# Designing a minibinder against an HNH endonuclease

The target was an HNH endonuclease from Eubacteriales, possibly just one domain of the protein. The binder was a helical minibinder of 79 residues.

Target sequence: MEENKEAIREFYATCAFPKEGKKKKKKKKQNGWKGKAHRRCRYTGRTCAERHELFYGSGKHQISIDLGFQVDLCPPIHRLFHGIVGKADLEALNVPGMFPDPKKWAAKEVEELRQGCQESWEAKQTELGITPEEARARWIELIGRSYL

Starting binder sequence: QYAKFESAESAKESYRFYRKEGAAPVYLLLSMEAKRKGIDIKDYMLSWLETLKQAGVIDEEDAKNILFKLMLAYNEYNQ

Co-folded model of the target and the binder:
Amino acid sequence: MEENKEAIREFYATCAFPKEGKKKKKKKKQNGWKGKAHRRCRYTGRTCAERHELFYGSGKHQISIDLGFQVDLCPPIHRLFHGIVGKADLEALNVPGMFPDPKKWAAKEVEELRQGCQESWEAKQTELGITPEEARARWIELIGRSYL
Amino acid sequence: QYAKFESAESAKESYRFYRKEGAAPVYLLLSMEAKRKGIDIKDYMLSWLETLKQAGVIDEEDAKNILFKLMLAYNEYNQ
Repeated sequence: MEENKEAIREFYATCAFPKEGKKKKKKKKQNGWKGKAHRRCRYTGRTCAERHELFYGSGKHQISIDLGFQVDLCPPIHRLFHGIVGKADLEALNVPGMFPDPKKWAAKEVEELRQGCQESWEAKQTELGITPEEARARWIELIGRSYL
Repeated sequence: QYAKFESAESAKESYRFYRKEGAAPVYLLLSMEAKRKGIDIKDYMLSWLETLKQAGVIDEEDAKNILFKLMLAYNEYNQ
């Protein structure tokens, strides 16, 4: 859809360059958790979003990096995804009184994002001729459980 | 009267975009469409969600959750 392509282009077109400073070498194959000017928060559209891996523990963090199971989040949302609820963070999101249970909301969002990763990955497997049942089994072997 | 989507299929296309890209990009998509049609963006977002509910794509709880996320983006872009 050309309107979708325009929205995507406009969404990403206004990113600023990262703040200049002395660079420290990031660990190779680690996420870009430090905010980058052209990354925008999935929820707020704020620039300099931090990249969050959706699966971690027992080697899953590297799998998330390698396969792109990642989401870009502004710092208030990123802290919330880590279970950190701050009053200043909620105020910075400009929705005071509309945020009924931030921890529960974040947990539901993480679950939905994980489901989307599985759906997309399994769909790619079936495009390669793998049965849905085998794609599901391979996902469980890779990640450790099904989210669908 | 609520702003209308031209079809349930058009609403479903924007929903797939939302599922893939998230609330902030779909807010921009809906905002551009609403502006082009001369429709208030809040009414347009509600019409989109109502169309999706009537098509059976989302339920009421889904609609409330999606609306909350659209309002996060709305508030940021309208500060």

The site took in the target's N-terminal helix, a loop from Arg40 to Arg46, a largely hydrophobic patch around Val95, Met98, Phe99 and Trp105, and the nearby acids Glu109 and Glu112. Binder helices 1 and 2 met the N-terminal helix and Arg42, while helix 4 reached the patch, the acids and Arg46.

All structures and binding effects described here were computed, not measured in a laboratory. Each mutant carried several replacements in the binder and was compared with the parent sequence, the best design up to that point.

## 1. Positions 24, 68, 72 and 77

Think of histidine in place of Ala24, isoleucine in place of Phe68, arginine in place of Leu72 and lysine in place of Tyr77 as a large predicted downgrade to binding. No reliable complex emerged. In the parent, Ala24 of helix 2 hydrogen-bonded backbone to backbone with target Arg42. On helix 4, Phe68 and Leu72 covered target Val95, and Tyr77 rested on target Gly45. Crowding the loop or bringing charge to the patch could have been responsible.

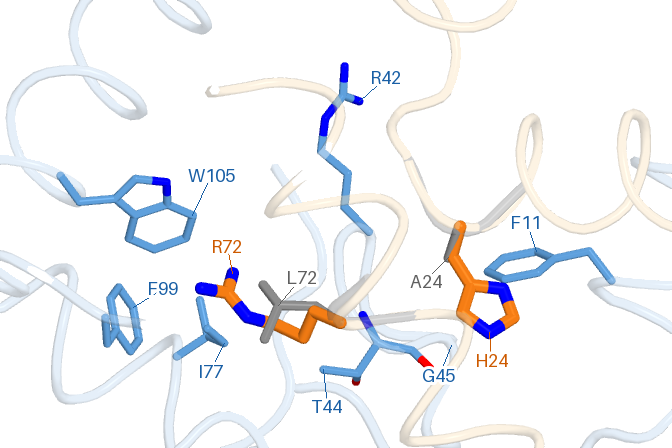
Histidine 24 and arginine 72 overlaid on the parent's pose near target Arg42 and Phe99, with old side chains gray, new ones orange and target residues blue. Throughout, dashed lines are the polar contacts of just the one model drawn; only those that persist from model to model count as bonds in the text.

## 2. Positions 20 and 68

What was modeled here was phenylalanine in place of Lys20 and tryptophan in place of Phe68, and the pair appeared to enhance binding. Phe20, on helix 1, kept the backbone hydrogen bond to target Arg42 and added packing against target Tyr12. Trp68 gave up target Phe99 and Trp105 but lay along Val95, Gly97 and Met98, while binder Leu72 gained target Tyr43 and Leu93. Broader hydrophobic contact may explain the gain. This mutant became the parent sequence.

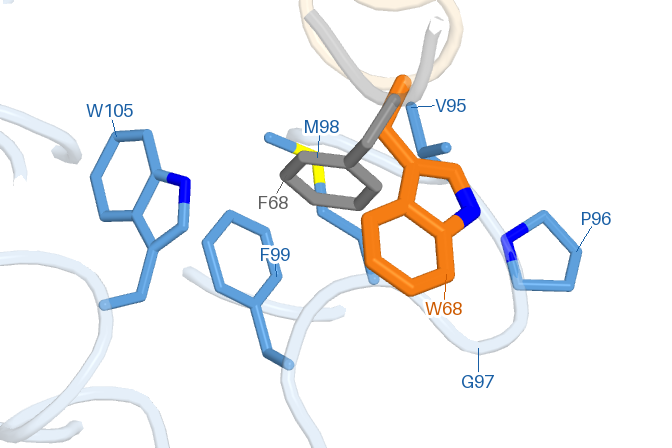
Tryptophan in place of Phe68, with target Val95, Gly97 and Met98.

## 3. Positions 20 and 65

Taken together, leucine in place of Phe20 and tyrosine in place of Asn65 appeared to disfavor predicted binding strongly. Tyr65, on helix 4, made new hydrogen bonds to target Trp105 and Glu109. However, Leu20 lost target Tyr12 and only grazed Arg42, and binder Trp68 left target Val95. The new contacts apparently did not repay these losses.

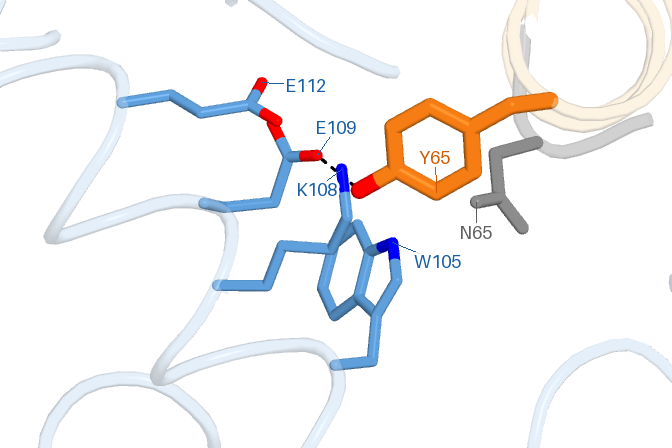
Tyrosine in place of Asn65, with target Trp105, Lys108 and Glu109.

## 4. Positions 68 and 72

Think of arginine in place of Trp68 and phenylalanine in place of Leu72 as a large downgrade to modeled binding. Phe72 still packed into the patch, but Arg68 scarcely reached target Met98. The binder shifted, and its Asn75 lost a hydrogen bond to the backbone of target Asn94. A charged side chain was probably a poor substitute for a ring on this nonpolar surface.

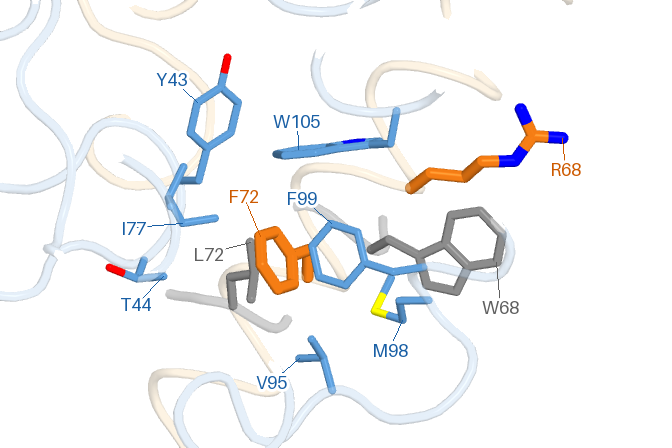
Arginine 68 and phenylalanine 72, with target Tyr43, Val95 and Met98.

## 5. Positions 21, 24, 54 and 68

This mutant had glutamine in place of Glu21, glycine in place of Ala24, arginine in place of Gln54 and arginine in place of Trp68, and it was predicted to impair binding severely. Its placement was too uncertain to interpret. Glu21, on helix 1, had touched target Tyr12, whereas Gln54, on helix 3, had no lasting contact. Removing the ring at 68 was again a plausible cause.

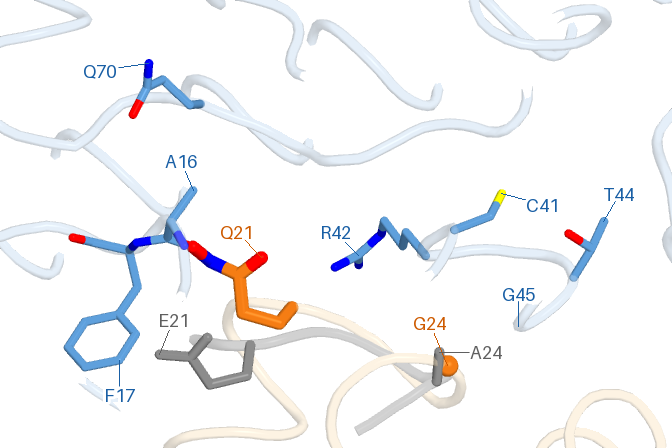
Glutamine 21 and glycine 24, with target Cys41, Arg42 and Thr44.

## 6. Positions 10 and 77

As a pair, glutamate in place of Ser10 and histidine in place of Tyr77 appeared to disfavor binding in the model. Ser10, on helix 1, had only brushed the target, and Glu10 found no steady partner. The smaller ring of His77 lost target Gly45. Binder Glu13 also came close to target Glu2, so repulsion may have added to the lost packing.

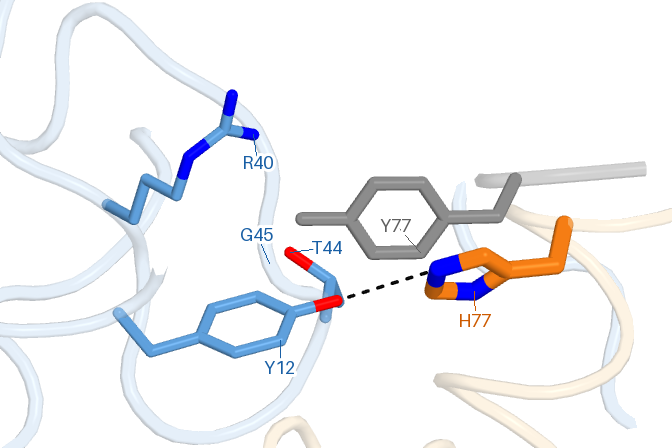
Histidine in place of Tyr77, with target Tyr12, Thr44 and Gly45.

## 7. Positions 69 and 76

Think of arginine in place of Lys69 and tyrosine in place of Glu76, both on helix 4, as a major predicted downgrade. Arg69 kept the salt bridges to target Glu109 and Glu112, but lost lysine's packing, including that against target Tyr43 and Trp105. Tyr76 lay on the target loop without glutamate's salt bridge to Arg46, and binder Phe20 lost its bond to target Arg42. Positive charge at 69 was therefore not enough to preserve predicted binding.

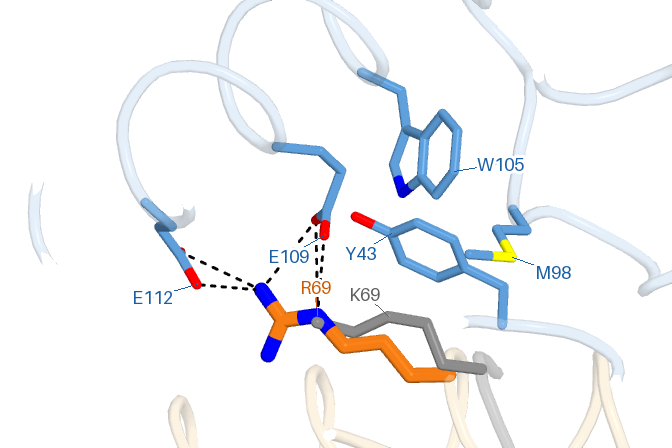
Arginine in place of Lys69, with target Tyr43, Trp105, Glu109 and Glu112.

## 8. Positions 72 and 76

Phenylalanine in place of Leu72 and valine in place of Glu76 were modeled next, and appeared to impair binding greatly. No dependable binding arrangement was found. Leu72 had nestled among target Tyr43, Leu93, Val95 and Met98, where a rigid ring may have fitted less well, and valine could not form a salt bridge with target Arg46.

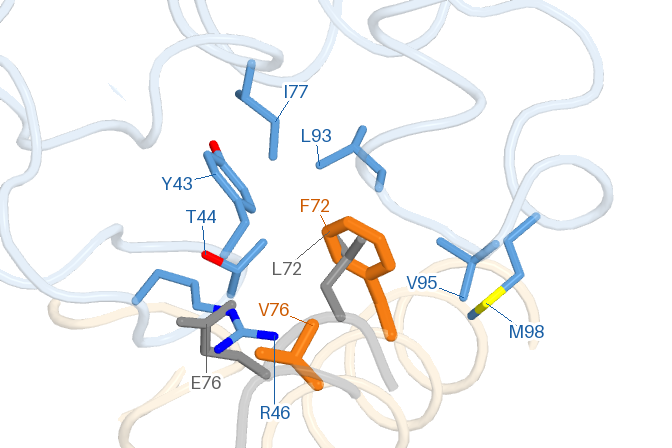
Phenylalanine 72 and valine 76, with target Tyr43, Arg46 and Val95.

## 9. Positions 20 and 23

Taken together, lysine in place of Phe20 and proline in place of Ala23 appeared to favor predicted binding. The restored Lys20 gave up target Tyr12 but kept the backbone bond to Arg42. Pro23, in the loop between helices 1 and 2, traded alanine's backbone hydrogen bond for packing against target Arg42 and Tyr43. Proline restricts the backbone and may have steadied this turn. Although binder Lys69 lost its bridge to target Glu112, this mutant became the parent sequence.

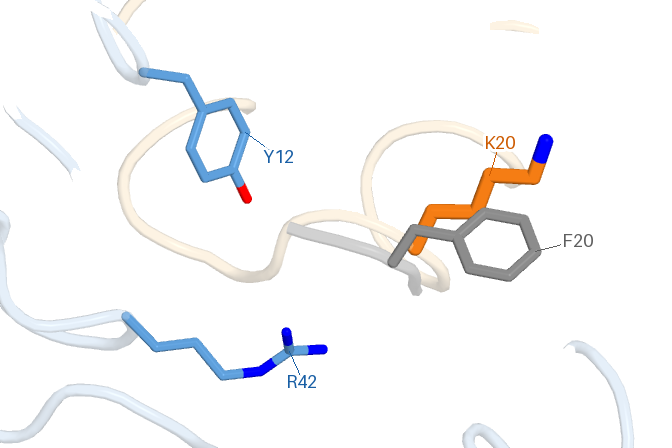
Lysine in place of Phe20, with target Tyr12 and Arg42.

## 10. Positions 13 and 24

Think of arginine in place of Glu13 and threonine in place of Ala24 as a steep downgrade in predicted binding. Arg13, on helix 1, lost glutamate's contacts with target Met1 and Asn4. Thr24 added hydrogen bonds to the backbone of target Cys41 and Arg42, yet binder Arg19 and Lys20 both let go of Arg42. The branched side chain may have disturbed the close fit its neighbors needed.

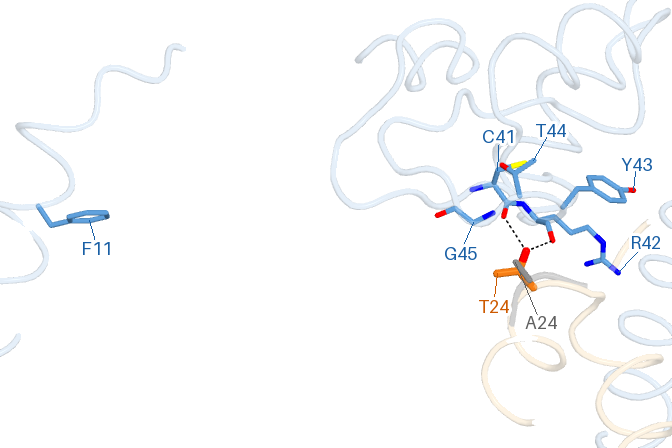
Threonine in place of Ala24, with target Cys41, Arg42 and Tyr43.

## 11. Positions 24 and 77

What was modeled here was leucine in place of Ala24 and glutamine in place of Tyr77, and binding appeared much impaired. Leu24 reached target Phe11, but the binder moved, and the backbone bonds from its positions 19, 20 and 24 to target Arg42 disappeared. Gln77 also lost target Gly45. Extra bulk at 24 may have pushed the two backbones apart.

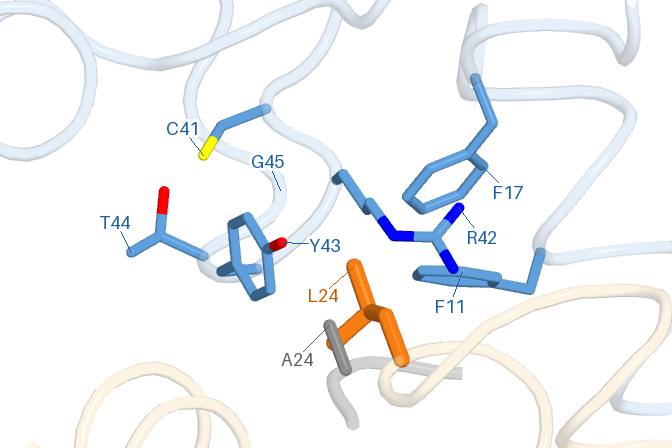
Leucine in place of Ala24, with target Phe11 and Arg42.

## 12. Positions 23, 24, 25 and 69

As a set, glutamate in place of Pro23, glutamine in place of Ala24, glutamate in place of Pro25 and isoleucine in place of Lys69 appeared to disfavor modeled binding heavily. The complex could not be placed with confidence. The prolines had packed against target Arg42, Tyr43 and Phe11, so a compact, nonpolar turn became polar and probably more flexible. Isoleucine also removed the charge facing target Glu109.

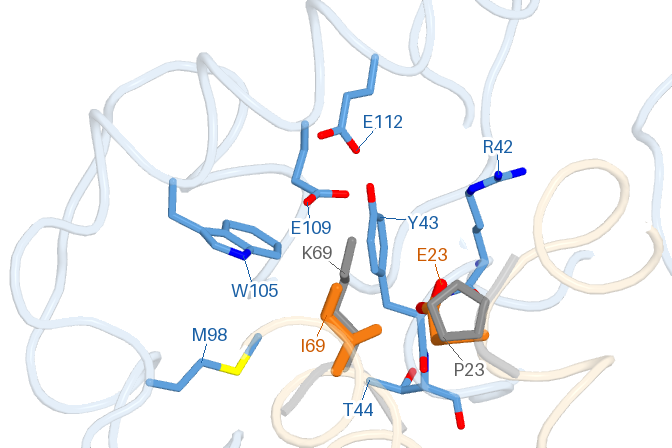
Glutamate 23 and isoleucine 69 overlaid on the parent's pose, with target Arg42, Tyr43 and Glu109.

## 13. Positions 17 and 76

Think of valine in place of Phe17 and lysine in place of Glu76 as a predicted downgrade. Val17, on helix 1, no longer reached target Ile8. Lys76 still lay against target Thr44 and Arg46, but the salt bridge was gone, leaving like charges side by side. Either change could have contributed.

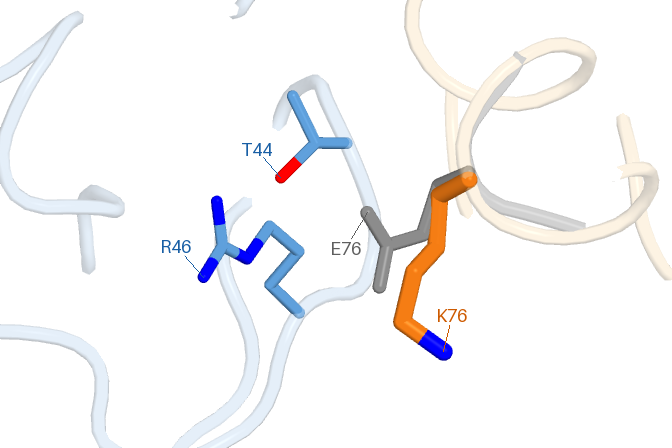
Lysine in place of Glu76, with target Thr44 and Arg46.

## 14. Positions 23 and 68

With alanine in place of Pro23 and proline in place of Trp68, the model indicated greatly impaired binding. Both new residues made only glancing contact, Ala23 with target Arg42 and Pro68 with target Val95. Binder Met71, Leu72 and Asn75 lost contacts around the patch too. Proline lacks an amide hydrogen, so it may have distorted helix 4 as well as removing the aromatic surface.

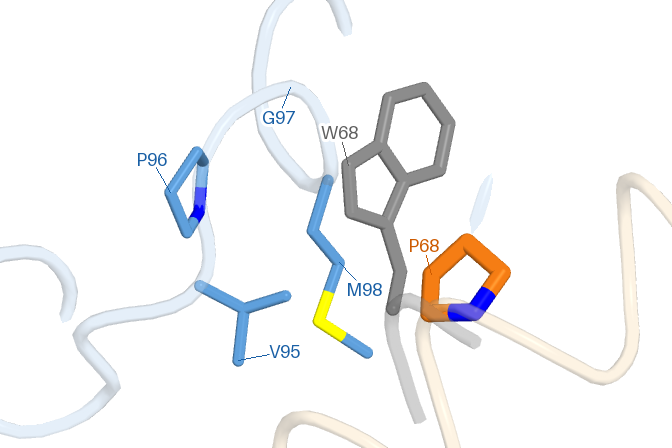
Proline in place of Trp68, with target Val95, Gly97 and Met98.

## 15. Positions 69 and 77

Taken together, glutamate in place of Lys69 and glutamate in place of Tyr77 appeared to disfavor predicted binding sharply. No trustworthy complex resulted. Glu69 would have faced target Glu109 and Glu112, probably turning attraction into repulsion, and Glu77 offered no flat ring to lay on target Gly45.

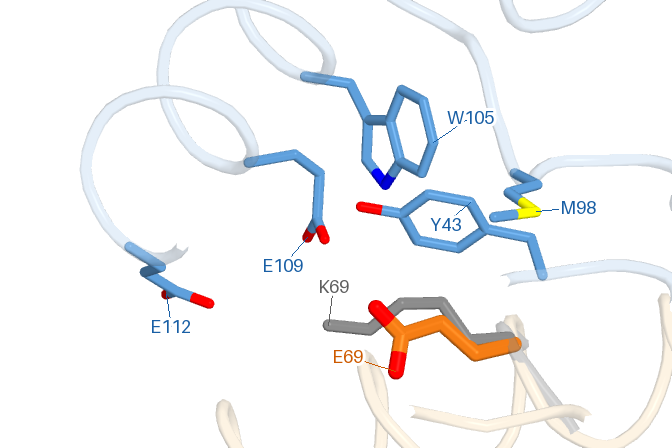
Glutamate in place of Lys69, overlaid on the parent's pose near target Glu109 and Glu112.

## 16. Positions 17, 68, 73 and 77

Think of methionine in place of Phe17, glutamate in place of Trp68, leucine in place of Ala73 and alanine in place of Tyr77 as a large computed downgrade. The binder's position was left unresolved. Aromatic contacts with target Ile8, the patch and Gly45 were removed together, while Ala73, on helix 4 at the edge of target Tyr43 and Thr44, was enlarged. These effects could not be separated.

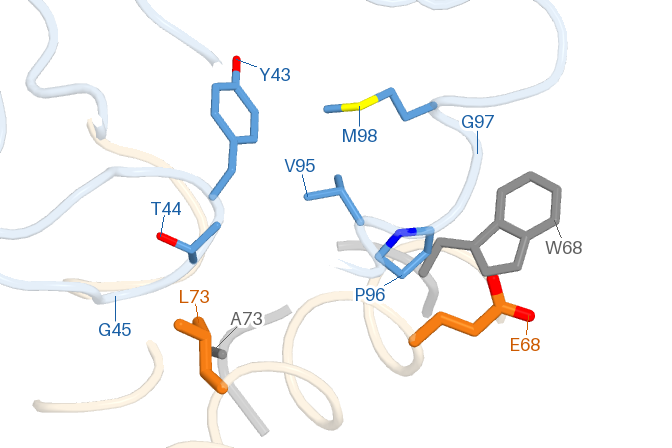
Glutamate 68 and leucine 73, with target Tyr43, Thr44, Val95 and Met98.

## 17. Positions 24 and 71

Glycine in place of Ala24 and glutamate in place of Met71 were modeled together, and appeared to impair binding. Gly24 kept the backbone bond to target Arg42, but Glu71, on helix 4, lost methionine's contact with target Val95. The binder shifted, taking its Trp68 off Val95 and its Phe17 off target Ile8. Glycine's flexibility or the new charge beside the patch may have loosened the fit.

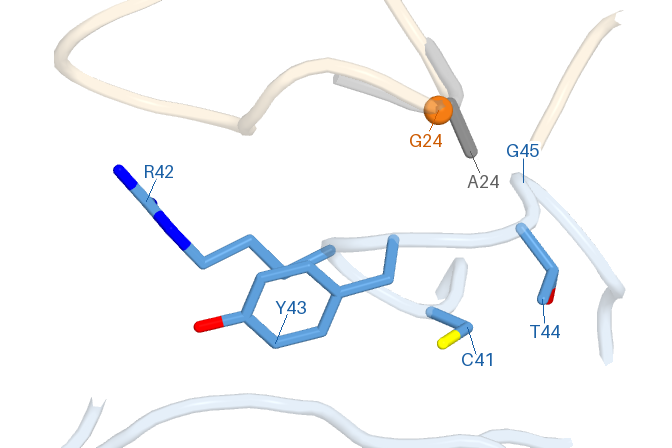
Glycine in place of Ala24, with the parent overlaid on the new pose near target Cys41 and Arg42.

## 18. Positions 33, 61, 68 and 76

As a group, leucine in place of Glu33, lysine in place of Glu61, phenylalanine in place of Trp68 and aspartate in place of Glu76 appeared to favor predicted binding. On helix 2, Leu33 removed a charge close to target Glu3 and packed against Ala7. Phe68 met target Val95, Pro96, Phe99 and Trp105, while Asp76 kept the bridge to target Arg46 and added a hydrogen bond to Asn94. Position 61, on helix 4, had no steady contact either way.

The binder shifted, loosening some packing by its Met71 and Leu72 but bringing its Glu6 and Ser10 into hydrogen bonds with target Asn4. Relieved repulsion and new contacts probably shared the credit. This mutant became the parent sequence.

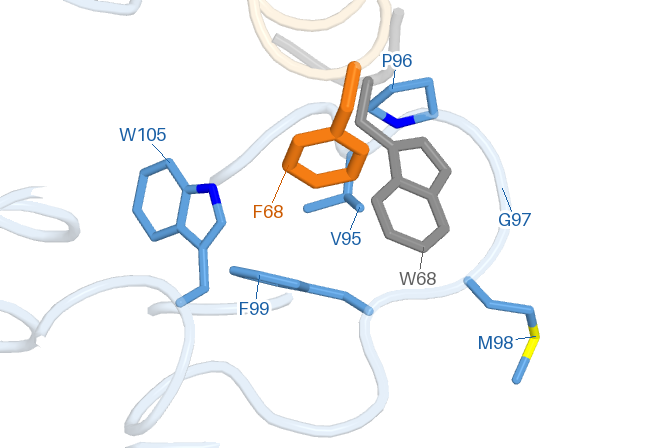
Phenylalanine in place of Trp68, with target Val95, Pro96, Phe99 and Trp105.

## 19. Positions 36 and 69

Think of leucine in place of Arg36 and aspartate in place of Lys69 as a large predicted downgrade. No credible complex was obtained. Arg36, on helix 2, had formed a salt bridge with target Glu10, and Lys69 with target Glu109 and Glu112. Erasing one positive charge and reversing the other probably spoiled the match to these acidic surfaces.

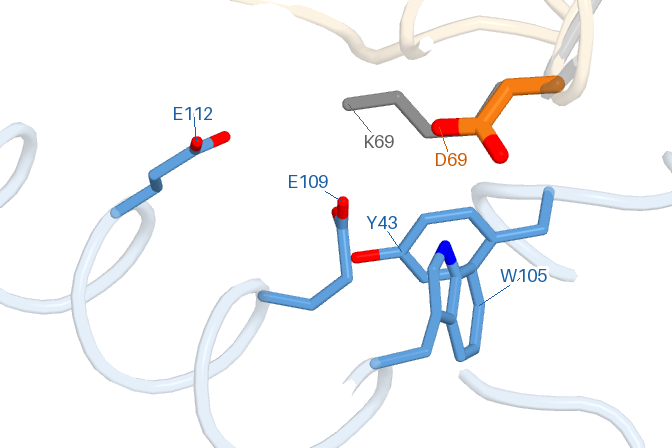
Aspartate in place of Lys69, overlaid on the parent's pose near target Trp105, Glu109 and Glu112.

## What the target wanted from a binder

Mutant 18 was the best design, with a confidently modeled interface and far better predicted binding than the start. It differed from the start by Pro23, Leu33, Lys61 and Asp76, positions 20 and 68 having returned to their original residues.

Final binder sequence: QYAKFESAESAKESYRFYRKEGPAPVYLLLSMLAKRKGIDIKDYMLSWLETLKQAGVIDEKDAKNILFKLMLAYNDYNQ

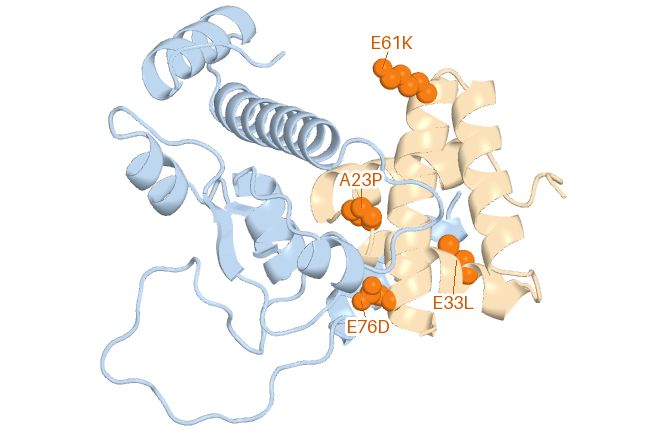
The final complex, with the target pale blue, the binder pale orange and side chains that differ from the start as orange spheres.

Since no replacement was tested alone, each preference was an inference. At the target's Arg42 loop, the predictions favored a close backbone approach by binder positions 19, 20 and 24, with proline at 23 and alanine at 24. Larger residues at 24, and glycine too, appeared only in poorer mutants. Against the target's N-terminal helix, they favored hydrophobic side chains at binder positions 17, 25 and 33, with Arg36 facing the acid there.

On binder helix 4, the predictions favored an aromatic ring at 68, supported by Met71 and Leu72, over the target's hydrophobic patch. They also favored lysine at 69, which both packed and paired with target Glu109 and Glu112, an acid at 76 for target Arg46, and tyrosine at 77 on target Gly45. They argued against charge on the patch, proline within helix 4, like charges facing each other, and new contacts gained at the expense of the backbone bonds to target Arg42.